# Tuning a nanobody against a DUF2325 protein

The target is a DUF2325 domain-containing protein from Bacillota, possibly a single domain of it, and the binder is a 117-residue nanobody.

Target sequence: MSSILIVGGDRLGVIPEKLRAFGYTKVNHISGRKTKMVKKQIPYETNSILILTDYVNHNMLYSIKKQAANQKIPVYFAKRSWAYIEQSLKA

Starting nanobody: QVQLQESGGGLVQAGGSLRLSCAASGSTSSIIFIGWYRQAPGKQRELVAVIIARSINYADSVKGRFTISRDNAKNTVYLQMDSLRPEDTAVYYCNAKSSGSGVEEYWGQGTQVTVSS

This is the structural model for those sequences.
């Protein structure tokens, strides 16, 4: 199972659908607009984290990066558009 | 466009090892997903191991026995299969998904792996 967690942004448009088409069988989202999400644990079995840089709370970013480092989960950074996300996944 | 060519299949005794190769050619820089499926006679094709972006995932049935790896210089993905069992007998297919005007999917022709008891 290839699970990706999207962190940041509020409305994702077609991004989850396009990620699923590339083989991410589970797509989860922590919105960048909900401040109480700062303490949210990374979902169980998360394999990849995509951080949407133009819509993410600074404290949330810090918390997620720390959790990802502890669990050795690769982290990608992109602006909220499919073109930037696709570029980040290829790198 | 992408072409995939598998090699390395064959007959091996239970407990043995094989290494499969999947050579990719063409527009390989756009590949985001590449890995291995297998299909035993009369069964559905199932995911074995995949590299998606920089993450690796395995089917539960092969964890600890199979290892997927990638050599970007050769545009080749490998499946090291150790501790082989008769139930691993199948045609193994390389599969890739690449970016383009949408998601484009490619399959190799398959390579037979037969594990005898």
């Amino acid at each position: 199972m290839s699970s990706i967690l999207i962190v940041g942004g509020d409305r994702l448009g077609v991004i989850p659908e396009k990620l699923r088409a590339f083989g991410y069988t589970k797509v989860n989202h922590i919105s960048g607009r909900k401040t109480k999400m700062v303490k949210k644990q990374i979902p169980y079995e998360t394999n990849s984290i995509l951080i949407l840089t133009d819509y993410v709370n600074h404290n949330m970013l810090y918390s997620i990066k720390k959790q990802a480092a502890n669990q050795k989960i690769p982290v990608y950074f992109a602006k909220r558009s499919w073109a930037y996300i696709e570029q980040s996944l290829k790198a | 466009q992408v072409q995939l060519q598998e090699s390395g299949g064959g007959l091996v005794q239970a407990g043995g090892s094989l290494r499969l190769s999947c050579a990719a050619s063409g527009s390989t820089s756009s590949i985001i997903f590449i890995g291995w499926y297998r299909q035993a006679p009369g069964k559905q094709r199932e995911l074995v191991a995949v590299i998606i972006a920089r993450s690796i995932n395995y089917a539960d049935s092969v964890k600890g026995r199979f290892t997927i790896s990638r050599d970007n210089a050769k545009n080749t993905v490998y499946l090291q299969m150790d501790s082989l069992r008769p139930e691993d007998t199948a045609v193994y297919y390389c599969n890739a998904k690449s970016s383009g005007s949408g998601v484009e999917e490619y399959w190799g022709q398959g390579t037979q792996v037969t594990v005898s008891s």

The site on the target spans helix residues such as F22, E86 and L89, strand residues such as S2, S48 and Y76, and loop residues including M1, G23, Y24, N47 and K90. Nothing here was measured: every structure and outcome is a computed prediction. Mutations are always in the nanobody, which is numbered sequentially rather than by an antibody scheme.

## Round 1: S55A

S55A is predicted to be beneficial. The CDR2 serine hydrogen-bonds to target S48 and the backbone of target N47, whereas alanine simply rests against N47. Those bonds may not repay the cost of taking a hydroxyl out of water. A55 joins the running best.

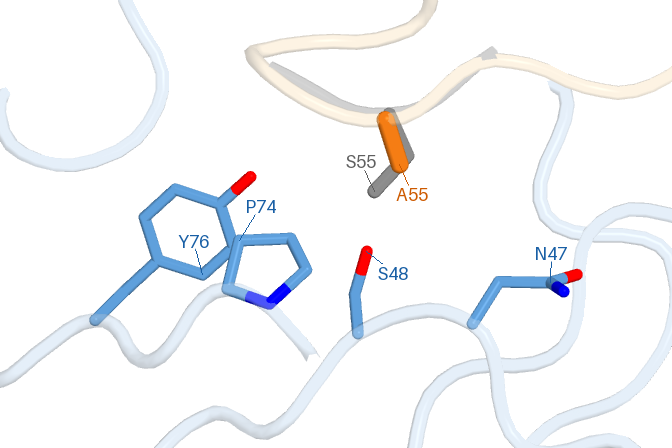
S55A near target N47, S48, P74 and Y76, with the old side chain gray, the new one orange and target residues blue. Each close-up shows one of several predicted models, with close polar atoms joined by dashes; a bond that most other predictions lack is treated as absent in the text.

## Round 2: S98A

S98A is expected to help, and it is carried forward. Serine and alanine at this CDR3 position both just graze target F22, so the contacts don't explain the gain.

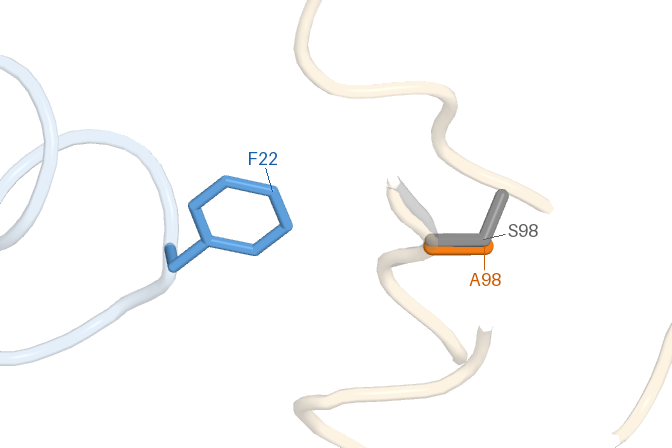
S98A beside target F22.

## Round 3: I52L+N57S

With I52L+N57S, the nanobody is predicted to bind more tightly. Leucine keeps isoleucine's CDR2 contacts with target G23 and Y24. Nearby, N57 lies against target M1 and hydrogen-bonds to target N47, while the shorter serine bonds to N47, S2 and the M1 backbone. That polar fit may contribute, but neither mutation can be credited separately. Both enter the running best.

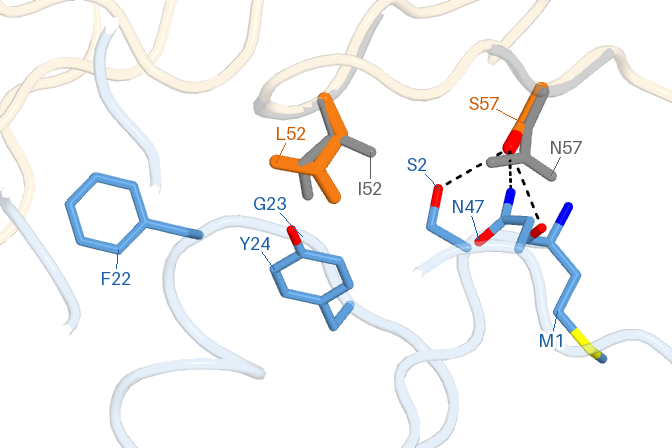
I52L+N57S with target M1, S2, F22, G23, Y24 and N47.

## Round 4: S99D

S99D is predicted to be strongly deleterious. In CDR3, serine sits against target E86 and hydrogen-bonds to target K90; with aspartate, the complex cannot be modelled reliably. Aspartate might pair with the lysine, but repulsion from E86 could outweigh that. S99 stays.

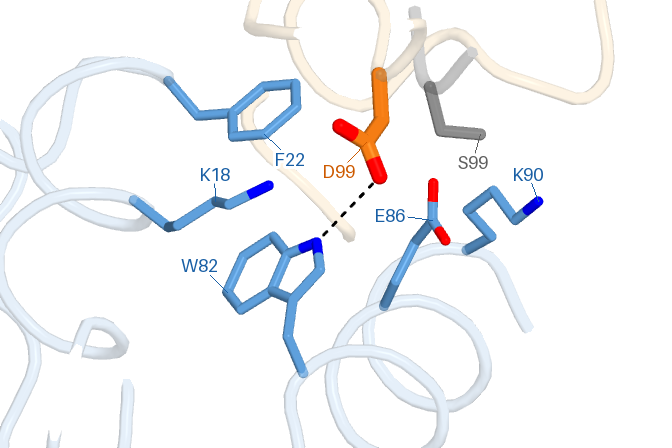
S99D with target K18, F22, W82, E86 and K90.

## Round 5: I32L+Y58D

I32L+Y58D is a poorer predicted binder and is dropped. Leucine in CDR1 meets target F22, L89 and K90 just as isoleucine does, and CDR2 position 58 only brushes target M1 either way. Elsewhere, nanobody S57 loses its bonds to target S2 and N47, and nanobody S99 trades packing on target E86 for a hydrogen bond. Either mutation could be responsible.

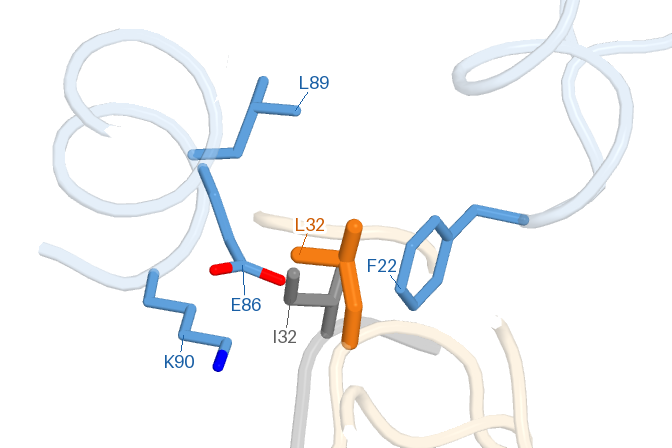
I32L with target F22, E86, L89 and K90.

## Round 6: A55N

A55N is expected to hurt. Where alanine only leans on target N47, asparagine restores the original serine's bonds to the N47 backbone and S48, and adds contact with target P74. Meanwhile, nanobody S57 loses its bond to N47. Both polar residues trail alanine, which suggests that this spot suits a small nonpolar group. A55 remains.

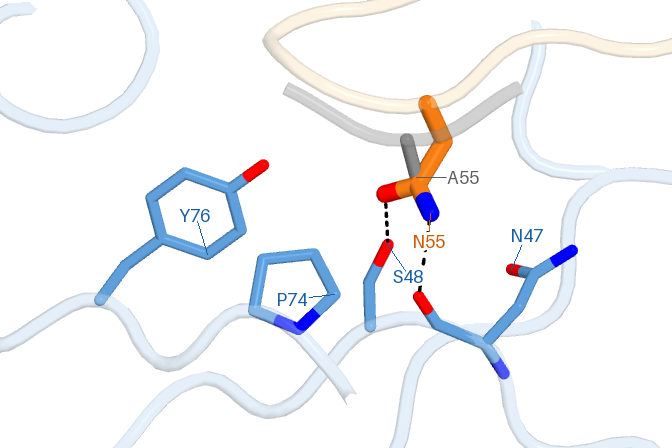
A55N with target N47, S48, P74 and Y76.

## Round 7: S29H

S29H is predicted to be neutral and is not kept. This CDR1 position hardly reaches target K90 with either side chain, so the imidazole ring probably has little to engage.

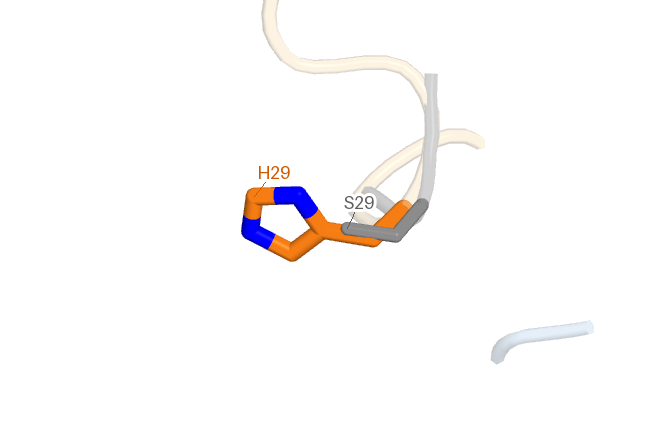
S29H, with no target residue close enough to draw.

## Round 8: S29D

S29D makes little predicted difference. A negative charge could attract target K90, but aspartate, like serine, stays at the fringe of the interface and forms no salt bridge. The running best keeps S29.

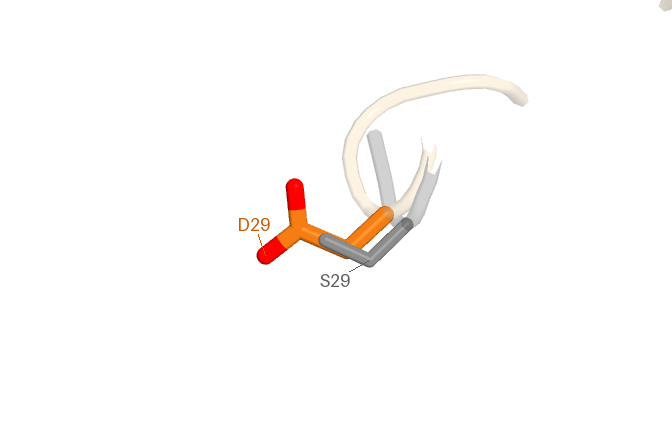
S29D, with no target residue within drawing range.

## Round 9: S99Y

S99Y is expected to be a much weaker binder. Tyrosine lies against target F22 and E86 but gives up serine's bond to target K90. Nanobody R54 picks up target P74, while nanobody I32 leaves target L89 and nanobody S57 loses its bonds to target S2 and N47.

Such scattered changes suggest that the ring shifts the whole nanobody. Together with aspartate, this points to a need for something small and uncharged, and S99 stays.

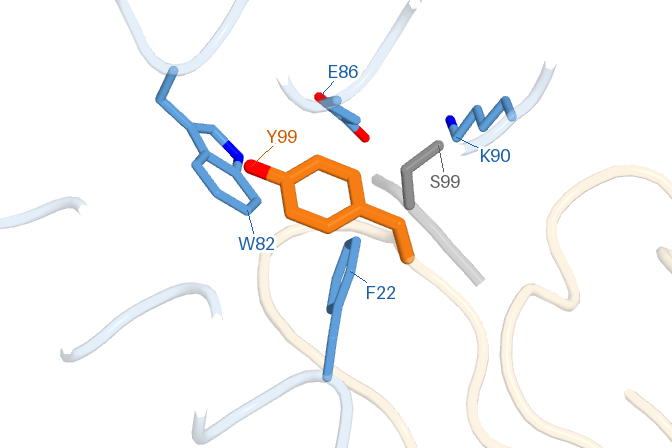
S99Y with target F22, W82, E86 and K90.

## Round 10: S57R

With S57R, the nanobody is predicted to bind far more weakly. Arginine preserves serine's bond to the target's M1 backbone, but loses the one to S2 and merely packs against N47. The long, charged side chain seems a poor match for polar partners this close by. It is discarded.

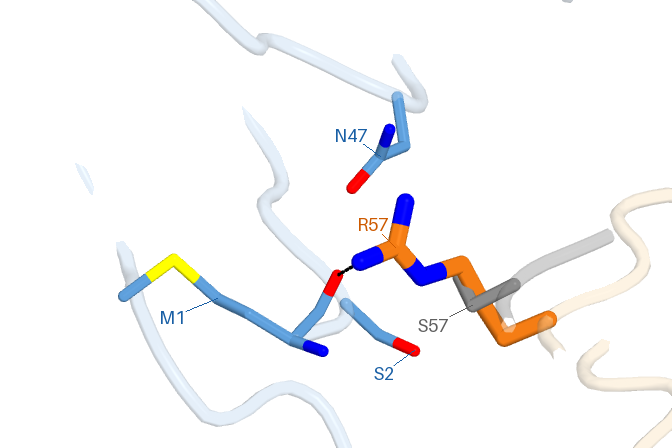
S57R with target M1, S2 and N47.

## Round 11: L52G

L52G is expected to hurt badly. Leucine covers target G23 and Y24, and the glycine variant has no dependable placement on the target. Removing the side chain likely leaves a gap and may also loosen CDR2. L52 is retained.

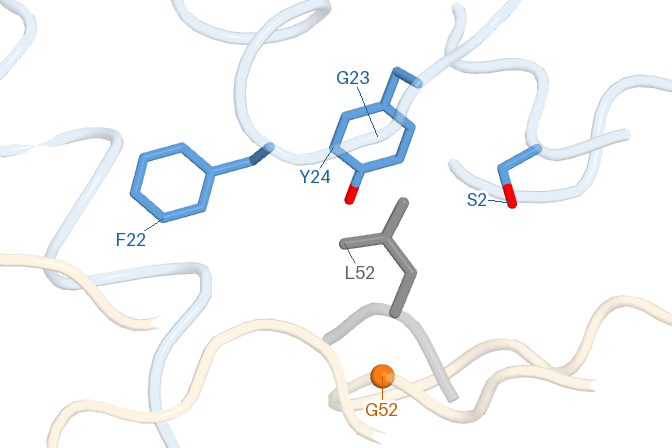
L52G laid onto the earlier design's pose, with target S2, F22, G23 and Y24.

## Round 12: Y58G

Y58G is predicted to be neutral, so the running best is unchanged. Tyrosine and glycine both only skim target M1, suggesting that the ring adds little. Nanobody S57 loses its bonds to target N47 and the M1 backbone without evident cost, a caution against explaining any outcome by those bonds alone.

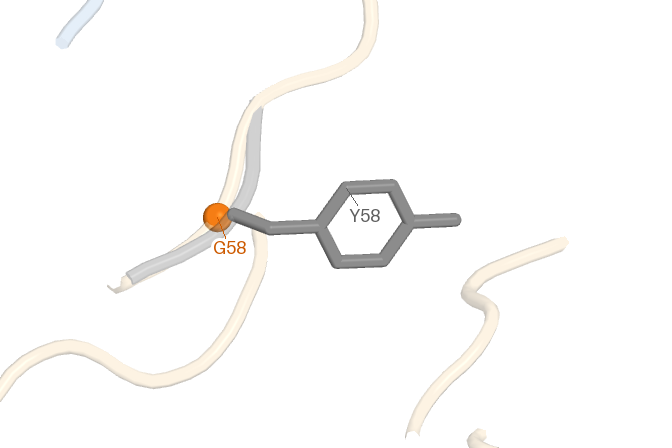
Y58G, with no target residue near enough to show.

## Round 13: S57V

S57V is a poorer predicted binder and is set aside. Valine presses against target M1 and S2, replacing serine's hydrogen bonds to those residues and N47. It forfeits more bonds than arginine yet costs less, so compactness may matter here alongside polarity.

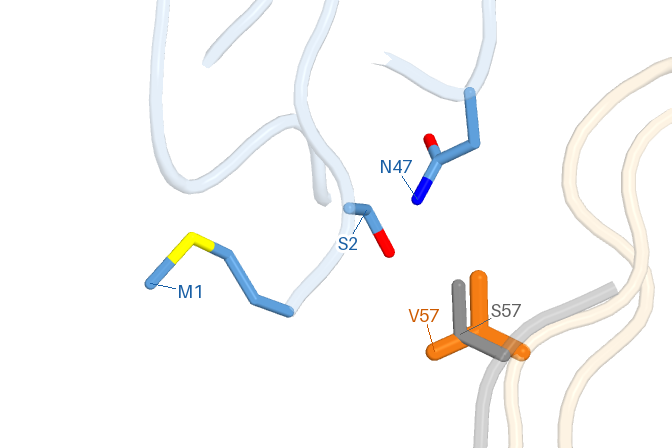
S57V with target M1, S2 and N47.

## Round 14: R54E

R54E is predicted to be highly deleterious. This CDR2 arginine lies along target Y76 and makes a backbone hydrogen bond to it; glutamate yields no trustworthy complex. Any such backbone bond could survive in principle, so lost side-chain packing or the reversed charge is the likelier cause. R54 stays.

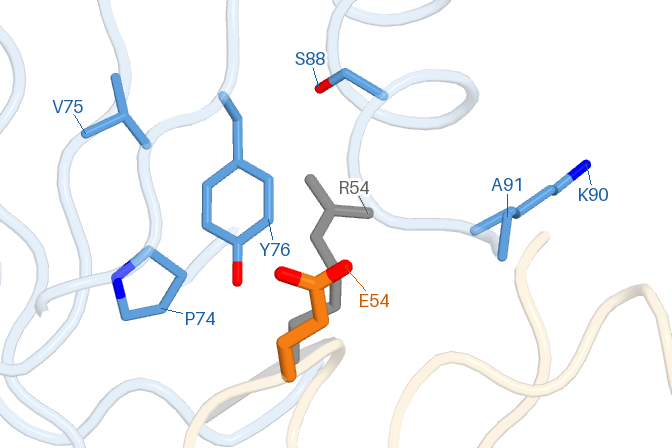
R54E laid onto the earlier design's pose, with target P74, V75, Y76, S88, K90 and A91.

## Round 15: I32F+S57N

I32F+S57N is expected to be a far weaker binder and is not adopted. In the running best, I32 nestles against target F22, L89 and K90, and S57 bonds to target M1, S2 and N47. The variant's position is too uncertain to assign contacts. Earlier designs accommodate N57, which makes crowding by phenylalanine plausible, though the pair doesn't isolate it.

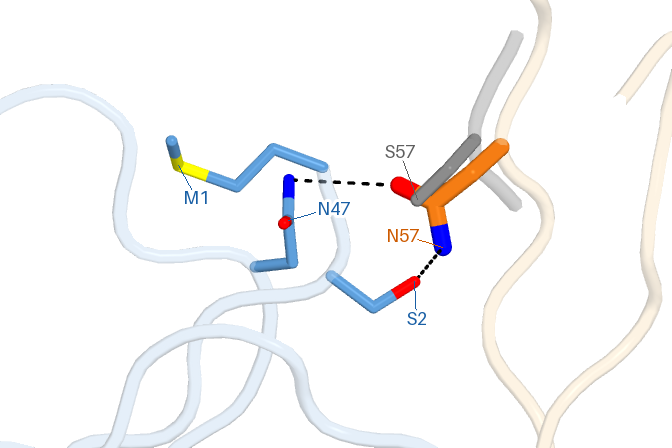
S57N with target M1, S2 and N47.

## Round 16: I32V+L52W

I32V+L52W is predicted to bind much more weakly and is also left behind. It alters both the contact with target F22, L89 and K90 and the one with target G23 and Y24, and no convincing arrangement emerges. Valine may underfill the first, tryptophan may overfill the second, or both.

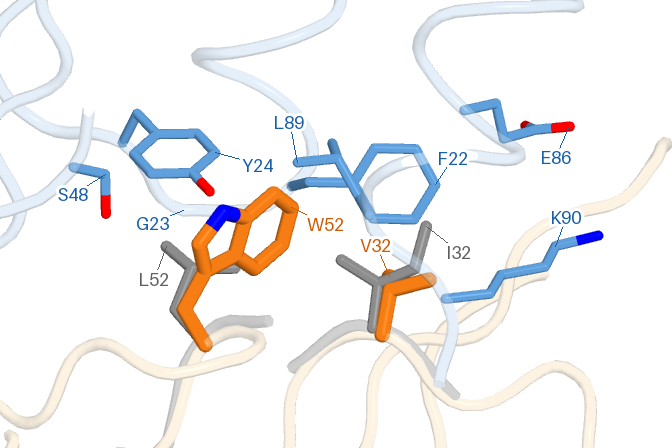
I32V+L52W laid onto the earlier design's pose, with target F22, G23, Y24, S48, E86, L89 and K90.

## What the predictions favor

The best design is the one from round 3, carrying I52L+S55A+N57S+S98A. It is a much better predicted binder than the starting nanobody, and its interface is modelled with confidence.

Final nanobody: QVQLQESGGGLVQAGGSLRLSCAASGSTSSIIFIGWYRQAPGKQRELVAVILARAISYADSVKGRFTISRDNAKNTVYLQMDSLRPEDTAVYYCNAKASGSGVEEYWGQGTQVTVSS

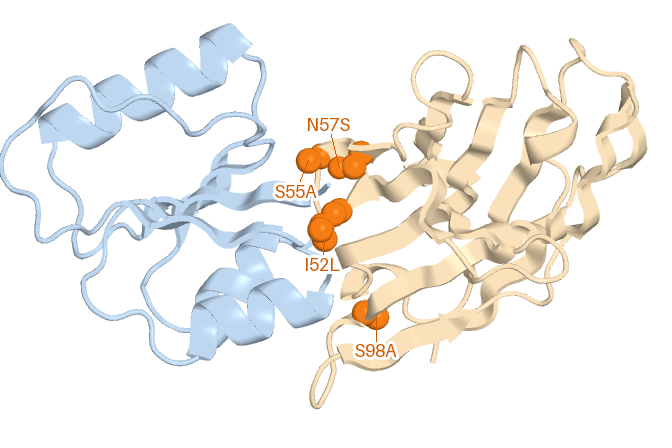
The final complex, with the target pale blue, the nanobody pale orange and side chains that differ from the start as orange spheres.

The predictions favor medium aliphatic side chains on the nanobody: I32 against target F22, L89 and K90, and L52 over target G23 and Y24. Evidence for position 32 comes only from paired mutations. Nanobody R54 is favored along target Y76, and F33, A53, K97 and V103 add packing but are never varied.

Around the target's polar residues, small side chains fare best: alanine at nanobody position 55 beside N47, serine at 57 facing M1, S2 and N47, and serine at 99 between E86 and K90. Alanine is preferred at 98 for unclear reasons, while 29 and 58 look tolerant.

The changes to avoid are glycine at 52, glutamate at 54, serine or asparagine at 55, arginine or valine at 57, and aspartate or tyrosine at 99. On this surface, a side chain's fit appears to matter more than extra hydrogen bonds.